Target, a virulence RhuM family protein from Enterobacterales (possibly a single domain): MEDKYLTQSPAGEFIMFASGDGKVRVECRFESNTLWLSQGMICELYGKAKATISEHIKNIFADGELEENSVVRFYRTTASDGKNYQIQYFSLPLILAVGYRVRSPRGTQFRQWATQTLQAYLIKGFVMANDTLKNPPG

Starting nanobody, numbered sequentially along the chain: QVQLQESGGGLVQAGGSLRLSCAASGSVNSDYIMGWYRQAPGKQRELVAVIKKGVSNYADSVKGRFTISRDNAKNTVYLQMDSLRPEDTAVYYCNASNTEEDPTDYWGQGTQVTVSS

Co-folded model of the target and the binder:
Amino acid sequence: MEDKYLTQSPAGEFIMFASGDGKVRVECRFESNTLWLSQGMICELYGKAKATISEHIKNIFADGELEENSVVRFYRTTASDGKNYQIQYFSLPLILAVGYRVRSPRGTQFRQWATQTLQAYLIKGFVMANDTLKNPPG
Amino acid sequence: QVQLQESGGGLVQAGGSLRLSCAASGSVNSDYIMGWYRQAPGKQRELVAVIKKGVSNYADSVKGRFTISRDNAKNTVYLQMDSLRPEDTAVYYCNASNTEEDPTDYWGQGTQVTVSS
């Protein structure tokens, strides 16, 4: 598994986050009006070990902060070796909850970027709906 | 190594129900993503449902009609198929995937489901 996943646009809509220092780039899947990252991408985003991120995710669910079925999805992807497999992805509420627990400075940057990005998508959706009402497609 | 064996397929009338079972080898644990895919003649294999540790996802075409479940003590995953339609006719395949650092992808041999009108 190489960094191709960070720069590729496989099936689905993807939006790239880049940290201000340019050291972190994560490809966020955009679906259901929110952003999704795999656990590995969350580890990379916050610069923390897998075990640390896994423990925080476990505690978030055990504490009842978030309900698993609302923030967890599984997406099948093709690895750089051509093989298909499934990856667990987490939605934005879970990503932010981990950020608060690990107190990563990248959490603030990601939250600000995600807010602006999702606002842009909401405005785009509103403009498209108004265009449909004013100039219905033929 | 993981081995998967499906069972429970057959012929059923539209509106009827079937329950598929997939017995997994003892090397599968609760960290595997398990699921069901199907392939109709002349079509690509498509997702039906997946489950890991109680989290389940479904294809839109089967939501509300199919239920995936898993019995860790029996190392078995089930697909309860209700309100069956002729378009559900396909070979149903069990899948097990490990998403850790060494991703793996195992498939069963499939079980035929035929829904007559």

All structures and binding outcomes here are computed predictions, not measurements.

## Round 1

T99->Y + P103->M seems, in the prediction, to diminish affinity sharply. In the binder's CDR3, T99 grazes target Q86 and I87, while P103 rests on target Y85. With both enlarged, the model cannot place the binder reliably, and neither substitution can be blamed alone.

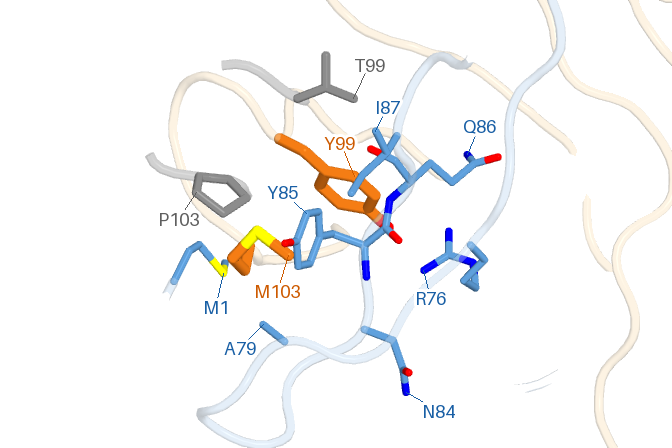
T99->Y + P103->M overlaid on the earlier pose near target Y85, Q86 and I87, with old side chains gray, new ones orange and target residues blue. Only one of the repeated predictions is pictured each time, with dashes for its possible hydrogen bonds; the text goes by what most predictions agree on, which may be fewer bonds.

## Round 2

If I33->T goes ahead, the best design so far is expected to remain much the better binder. I33, in CDR1, lies against target F74 and Q86. Threonine leaves no dependable pose, probably because a smaller, polar side chain covers the phenylalanine ring poorly.

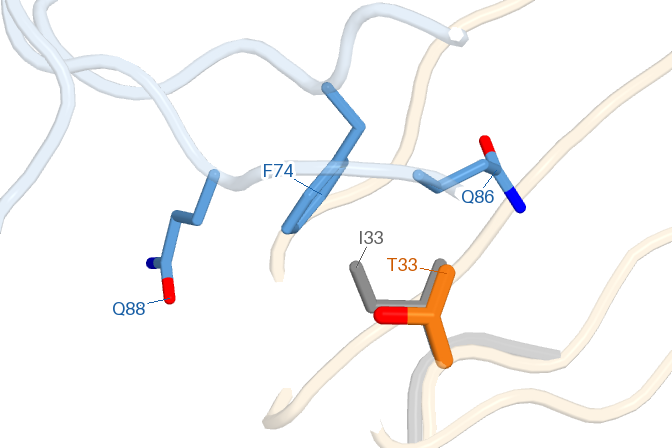
I33->T overlaid on the earlier pose beside target F74, Q86 and Q88.

## Round 3

So, V55->Y + E100->W versus the best design so far: the variant is predicted to bind far more weakly. CDR2's V55 nestles against target E68, V72 and F74, whereas CDR3's E100 has no lasting contact. The variant's placement is uncertain. Tyrosine may crowd the valine's site, though the tryptophan could also be responsible.

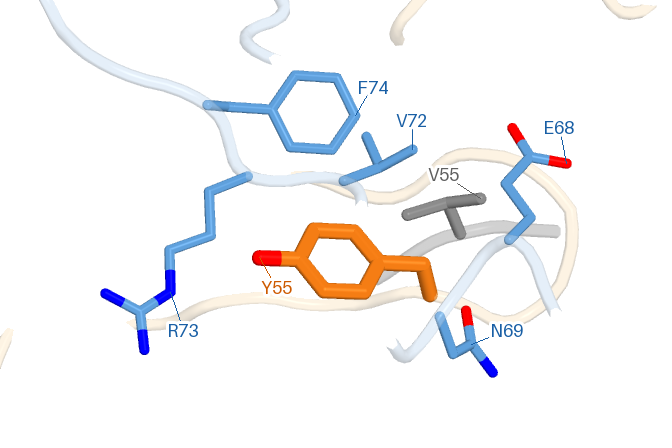
V55->Y with target E68, V72 and F74.

## Round 4

N95->T appears to cut predicted affinity steeply. N95, at the base of CDR3, only brushes target R76 and Q86, yet threonine yields no convincing complex. Such light contacts do not explain so large a loss.

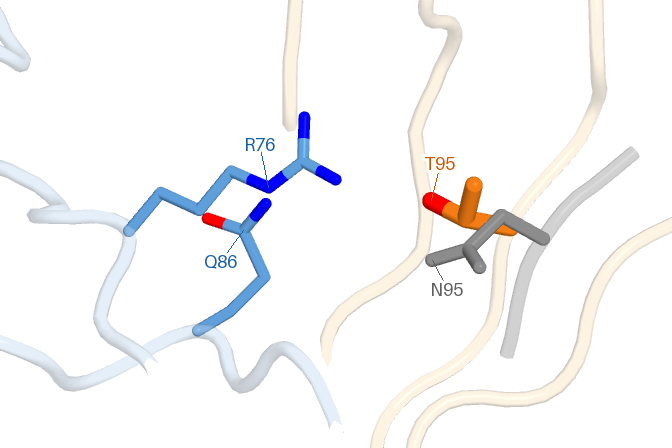
N95->T near target R76 and Q86.

## Round 5

With E101->D + T104->V, the best design so far is predicted to be outperformed. Both sit in CDR3. The shorter D101 gives up the salt bridge E101 makes with target K50, and V104 lightly touches target Y85, where threonine has no steady partner.

Elsewhere, binder I33 gains packing on target I87, binder N57 on target F74, and binder S97 forms a hydrogen bond to the backbone of target Q86. The pair may let the binder settle closer to the target's strands, although the credit cannot be divided. Both substitutions are carried forward.

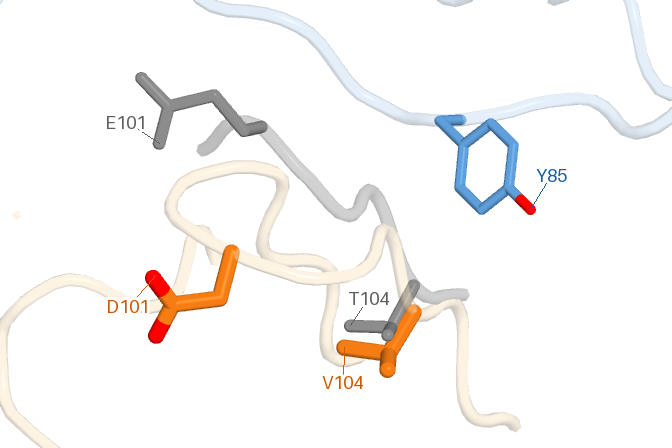
E101->D + T104->V near target Y85, with the old binder overlaid on the new pose.

## Round 6

Set against the best design so far, V55->A + N57->T binds much more weakly in the model. These CDR2 residues both touch target F74. V55 also meets target E68 and V72, and N57 lies against target R73 and hydrogen-bonds to the F74 backbone. No reliable pose remains. Alanine offers less nonpolar surface, and threonine may not reach the backbone, so either could contribute.

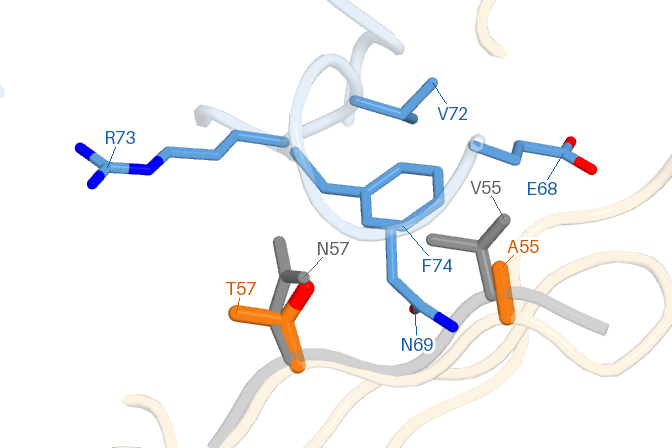
V55->A + N57->T overlaid on the earlier pose beside target V72, R73 and F74.

## Round 7

N95->L seems to lower predicted affinity greatly. In the current design, binder N95 hydrogen-bonds to target R76. Leucine is similar in size but cannot accept that bond, and the model finds no credible complex. Together with the threonine result, this suggests that both the amide's polarity and its reach matter.

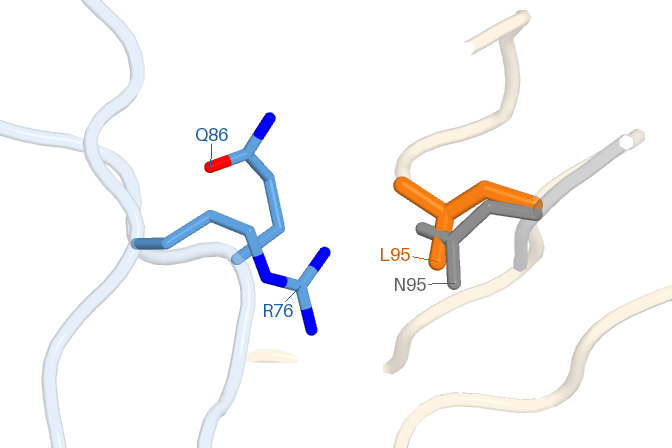
N95->L overlaid on the earlier pose near target R76 and Q86.

## Round 8

If T99->Y goes ahead alone, the variant is expected to outperform the best design so far. Binder T99 by now rests on target Y85 and I87. Tyrosine keeps both and extends to target A79, plausibly because its broad ring covers more of this largely nonpolar patch. Binder K52 also gains contact with target Q88, and binder D101 forms a salt bridge with target K50.

Y99 is kept. Its poor showing in round 1 may reflect the accompanying M103 or the earlier CDR3 sequence.

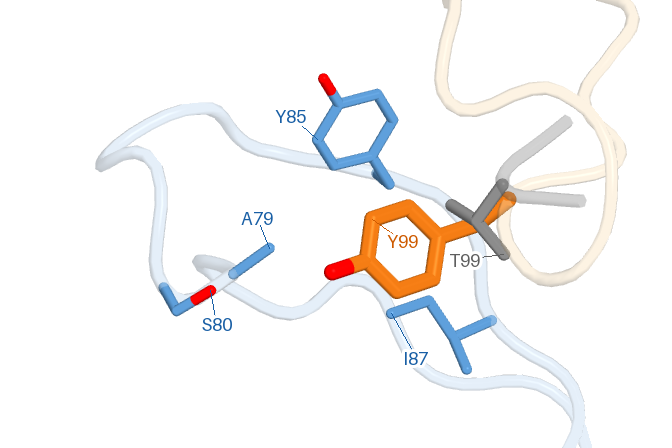
T99->Y with target A79, Y85 and I87.

## Round 9

So, V50->T + K52->M versus the best design so far: predicted binding is far weaker. In CDR2, V50 sits against target F74 and Q86, while K52 touches F74 and hydrogen-bonds to target Q88. The variant has no trustworthy pose. Threonine puts a hydroxyl into a packed site and methionine lacks lysine's amine, and either mismatch might account for the loss.

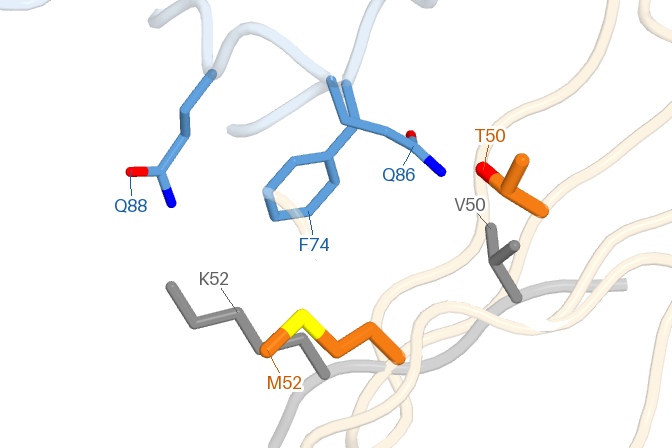
V50->T + K52->M with target F74, Q86 and Q88.

## Round 10

S97->A + V104->R appears to weaken modelled binding severely. Alanine removes the hydroxyl with which binder S97 can bond to the backbone of target Q86. Arginine puts a long, charged chain where binder V104 just skims target Y85. The pose becomes uncertain, and the two effects cannot be separated.

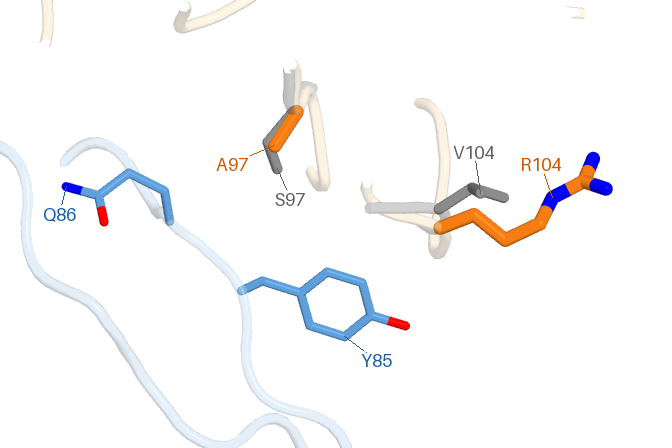
S97->A + V104->R overlaid on the earlier pose beside target Y85 and Q86.

## Round 11

Should N57->W + D105->W go ahead, the best design so far is predicted to stay well ahead. Binder N57 bonds to the backbone of target F74 and touches that residue. CDR3's D105 makes a salt bridge with target R76 and leans on target Y85. With two tryptophans, no secure placement emerges, perhaps because bulky rings replace compact polar groups and the charge pairing disappears.

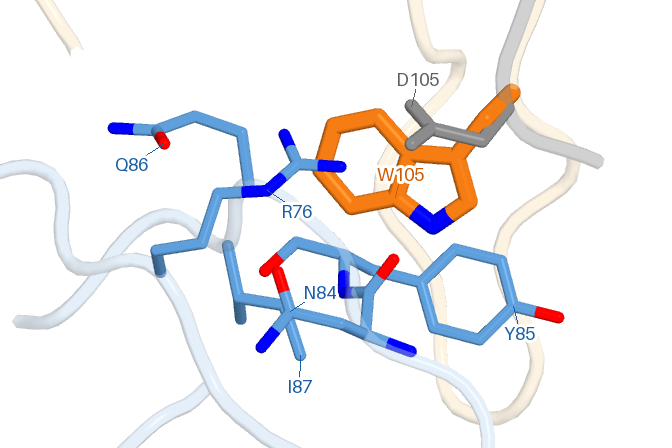
D105->W overlaid on the earlier pose near target R76 and Y85.

## Round 12

Compared with the best design so far, I33->L + V50->I is computed to bind much more weakly. Binder I33 now spans target F74, Q86, I87 and Q88, and binder V50 shares F74 and Q86. Both replacements stay hydrophobic, yet the pose is no longer dependable. Shifted branching or one extra carbon may be too much for a closely fitted surface.

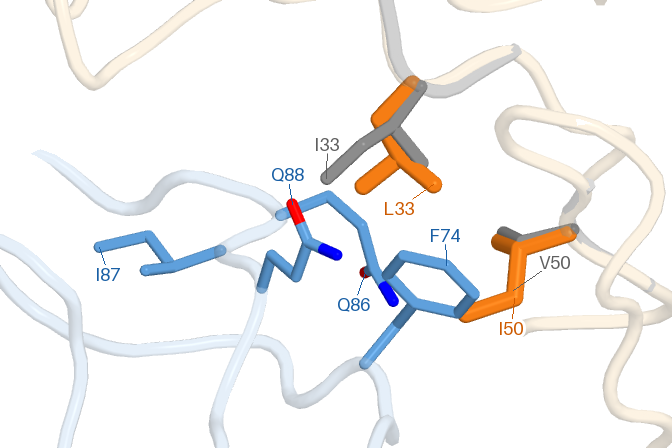
I33->L + V50->I overlaid on the earlier pose beside target F74, Q86, I87 and Q88.

## Round 13

S56->H + N95->D seems to reduce predicted affinity drastically. CDR2's S56 grazes target N69, and binder N95 is here only in light contact with target R76 and Q86. Aspartate might look suited to an arginine, but the variant gives no reliable complex. These faint contacts do not reveal why, or which substitution matters.

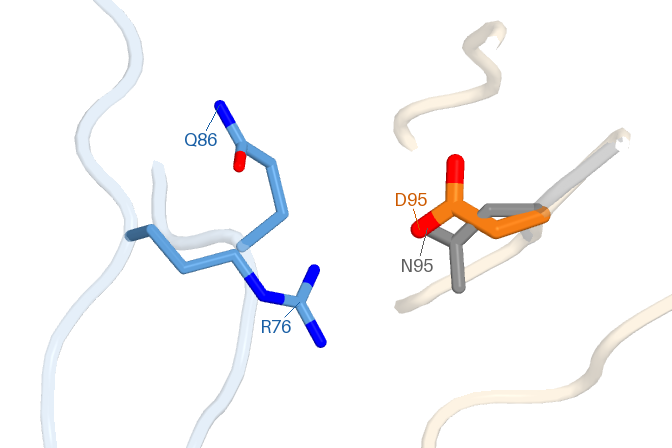
N95->D overlaid on the earlier pose near target R76 and Q86.

## Round 14

If I33->L + Y99->F goes ahead, the best design so far is expected to remain the far stronger binder. Phenylalanine retains the ring that binder Y99 lays on target A79, Y85 and I87, dropping only the hydroxyl. Leucine reshapes the side chain facing target F74 and Q86 to Q88. The model cannot settle on a pose. L33 is shared with round 12 and is the likelier cause, though it is never tested alone.

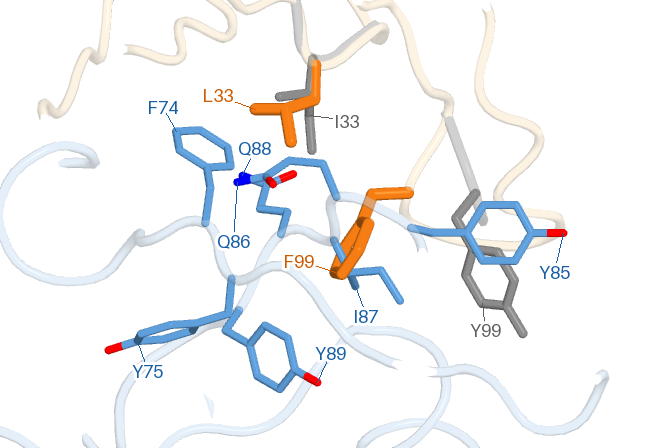
I33->L + Y99->F overlaid on the earlier pose with target F74, Y85, Q86 and I87.

## Round 15

So, N57->D + N95->R versus the best design so far: the variant binds far more weakly in the prediction. Aspartate loses the amide NH₂ that binder N57 can offer the backbone of target F74. Arginine brings positive charge close to target R76, which binder N95 only brushes. Either could explain the absence of a convincing pose.

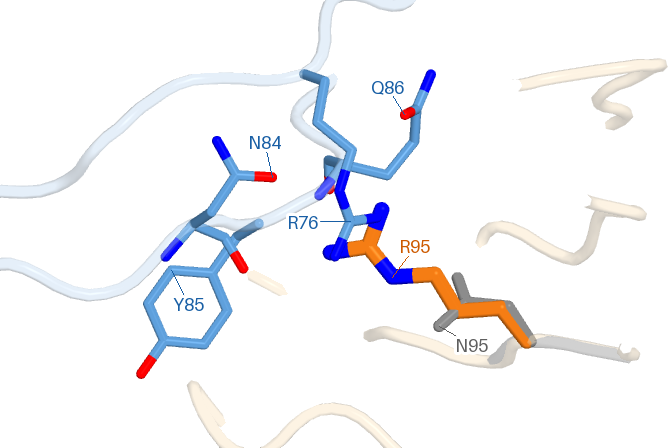
N95->R overlaid on the earlier pose near target R76 and Q86.

## Round 16

N57->Q + P103->M seems to enhance predicted affinity. Binder Q57 preserves asparagine's packing on target F74 and its hydrogen bond to that backbone. Unlike threonine, tryptophan and aspartate, glutamine retains the amide, which may be what this site needs.

Binder M103 keeps proline's backbone hydrogen bond to target Y85 and adds contact with target D81, in a loop. That extra reach could help, but neither substitution is isolated. M103 and Y99 now work together despite round 1, suggesting that the surrounding sequence matters. Both substitutions are kept.

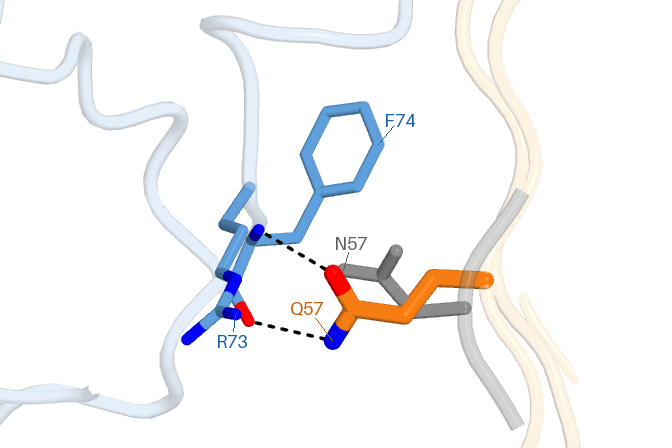
N57->Q with target R73 and F74.

## The best design overall

The round 16 design carries N57->Q + T99->Y + E101->D + P103->M + T104->V. It has a confidently modelled interface and is predicted to bind far better than the starting nanobody.

Final sequence: QVQLQESGGGLVQAGGSLRLSCAASGSVNSDYIMGWYRQAPGKQRELVAVIKKGVSQYADSVKGRFTISRDNAKNTVYLQMDSLRPEDTAVYYCNASNYEDDMVDYWGQGTQVTVSS

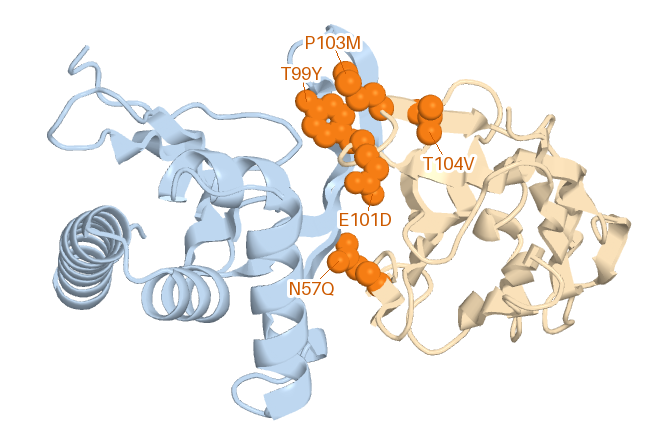
The whole final complex, with the target pale blue, the binder pale orange and side chains that differ from the start as orange spheres.

## What this target wants

The predictions favor close packing on the target's strands, around F74 and Y85 to Q88. Binder I33, V50 and V55 surround target F74 with branched nonpolar side chains, and binder K52 adds packing and a hydrogen bond to target Q88. Binder position 99 favors tyrosine over target A79, Y85 and I87, at least with D101 and V104 present. Methionine at 103 can reach target D81.

The favored polar groups are an amide at binder 57 for the target F74 backbone and serine at 97 for the target Q86 backbone. Target R76 is held by binder N95, the acidic D105 and framework Y37, which is never varied. Target K50 appears less demanding, since the design improves in one round that loses its salt bridge and in another that regains it.

The clearest changes to avoid are threonine at binder 33 and threonine or leucine at 95, each predicted to be very damaging alone. Reshaping the nonpolar residues around target F74, or removing polar groups at binder 52, 57, 97 or 105, also looks unfavorable, though that evidence comes from paired substitutions.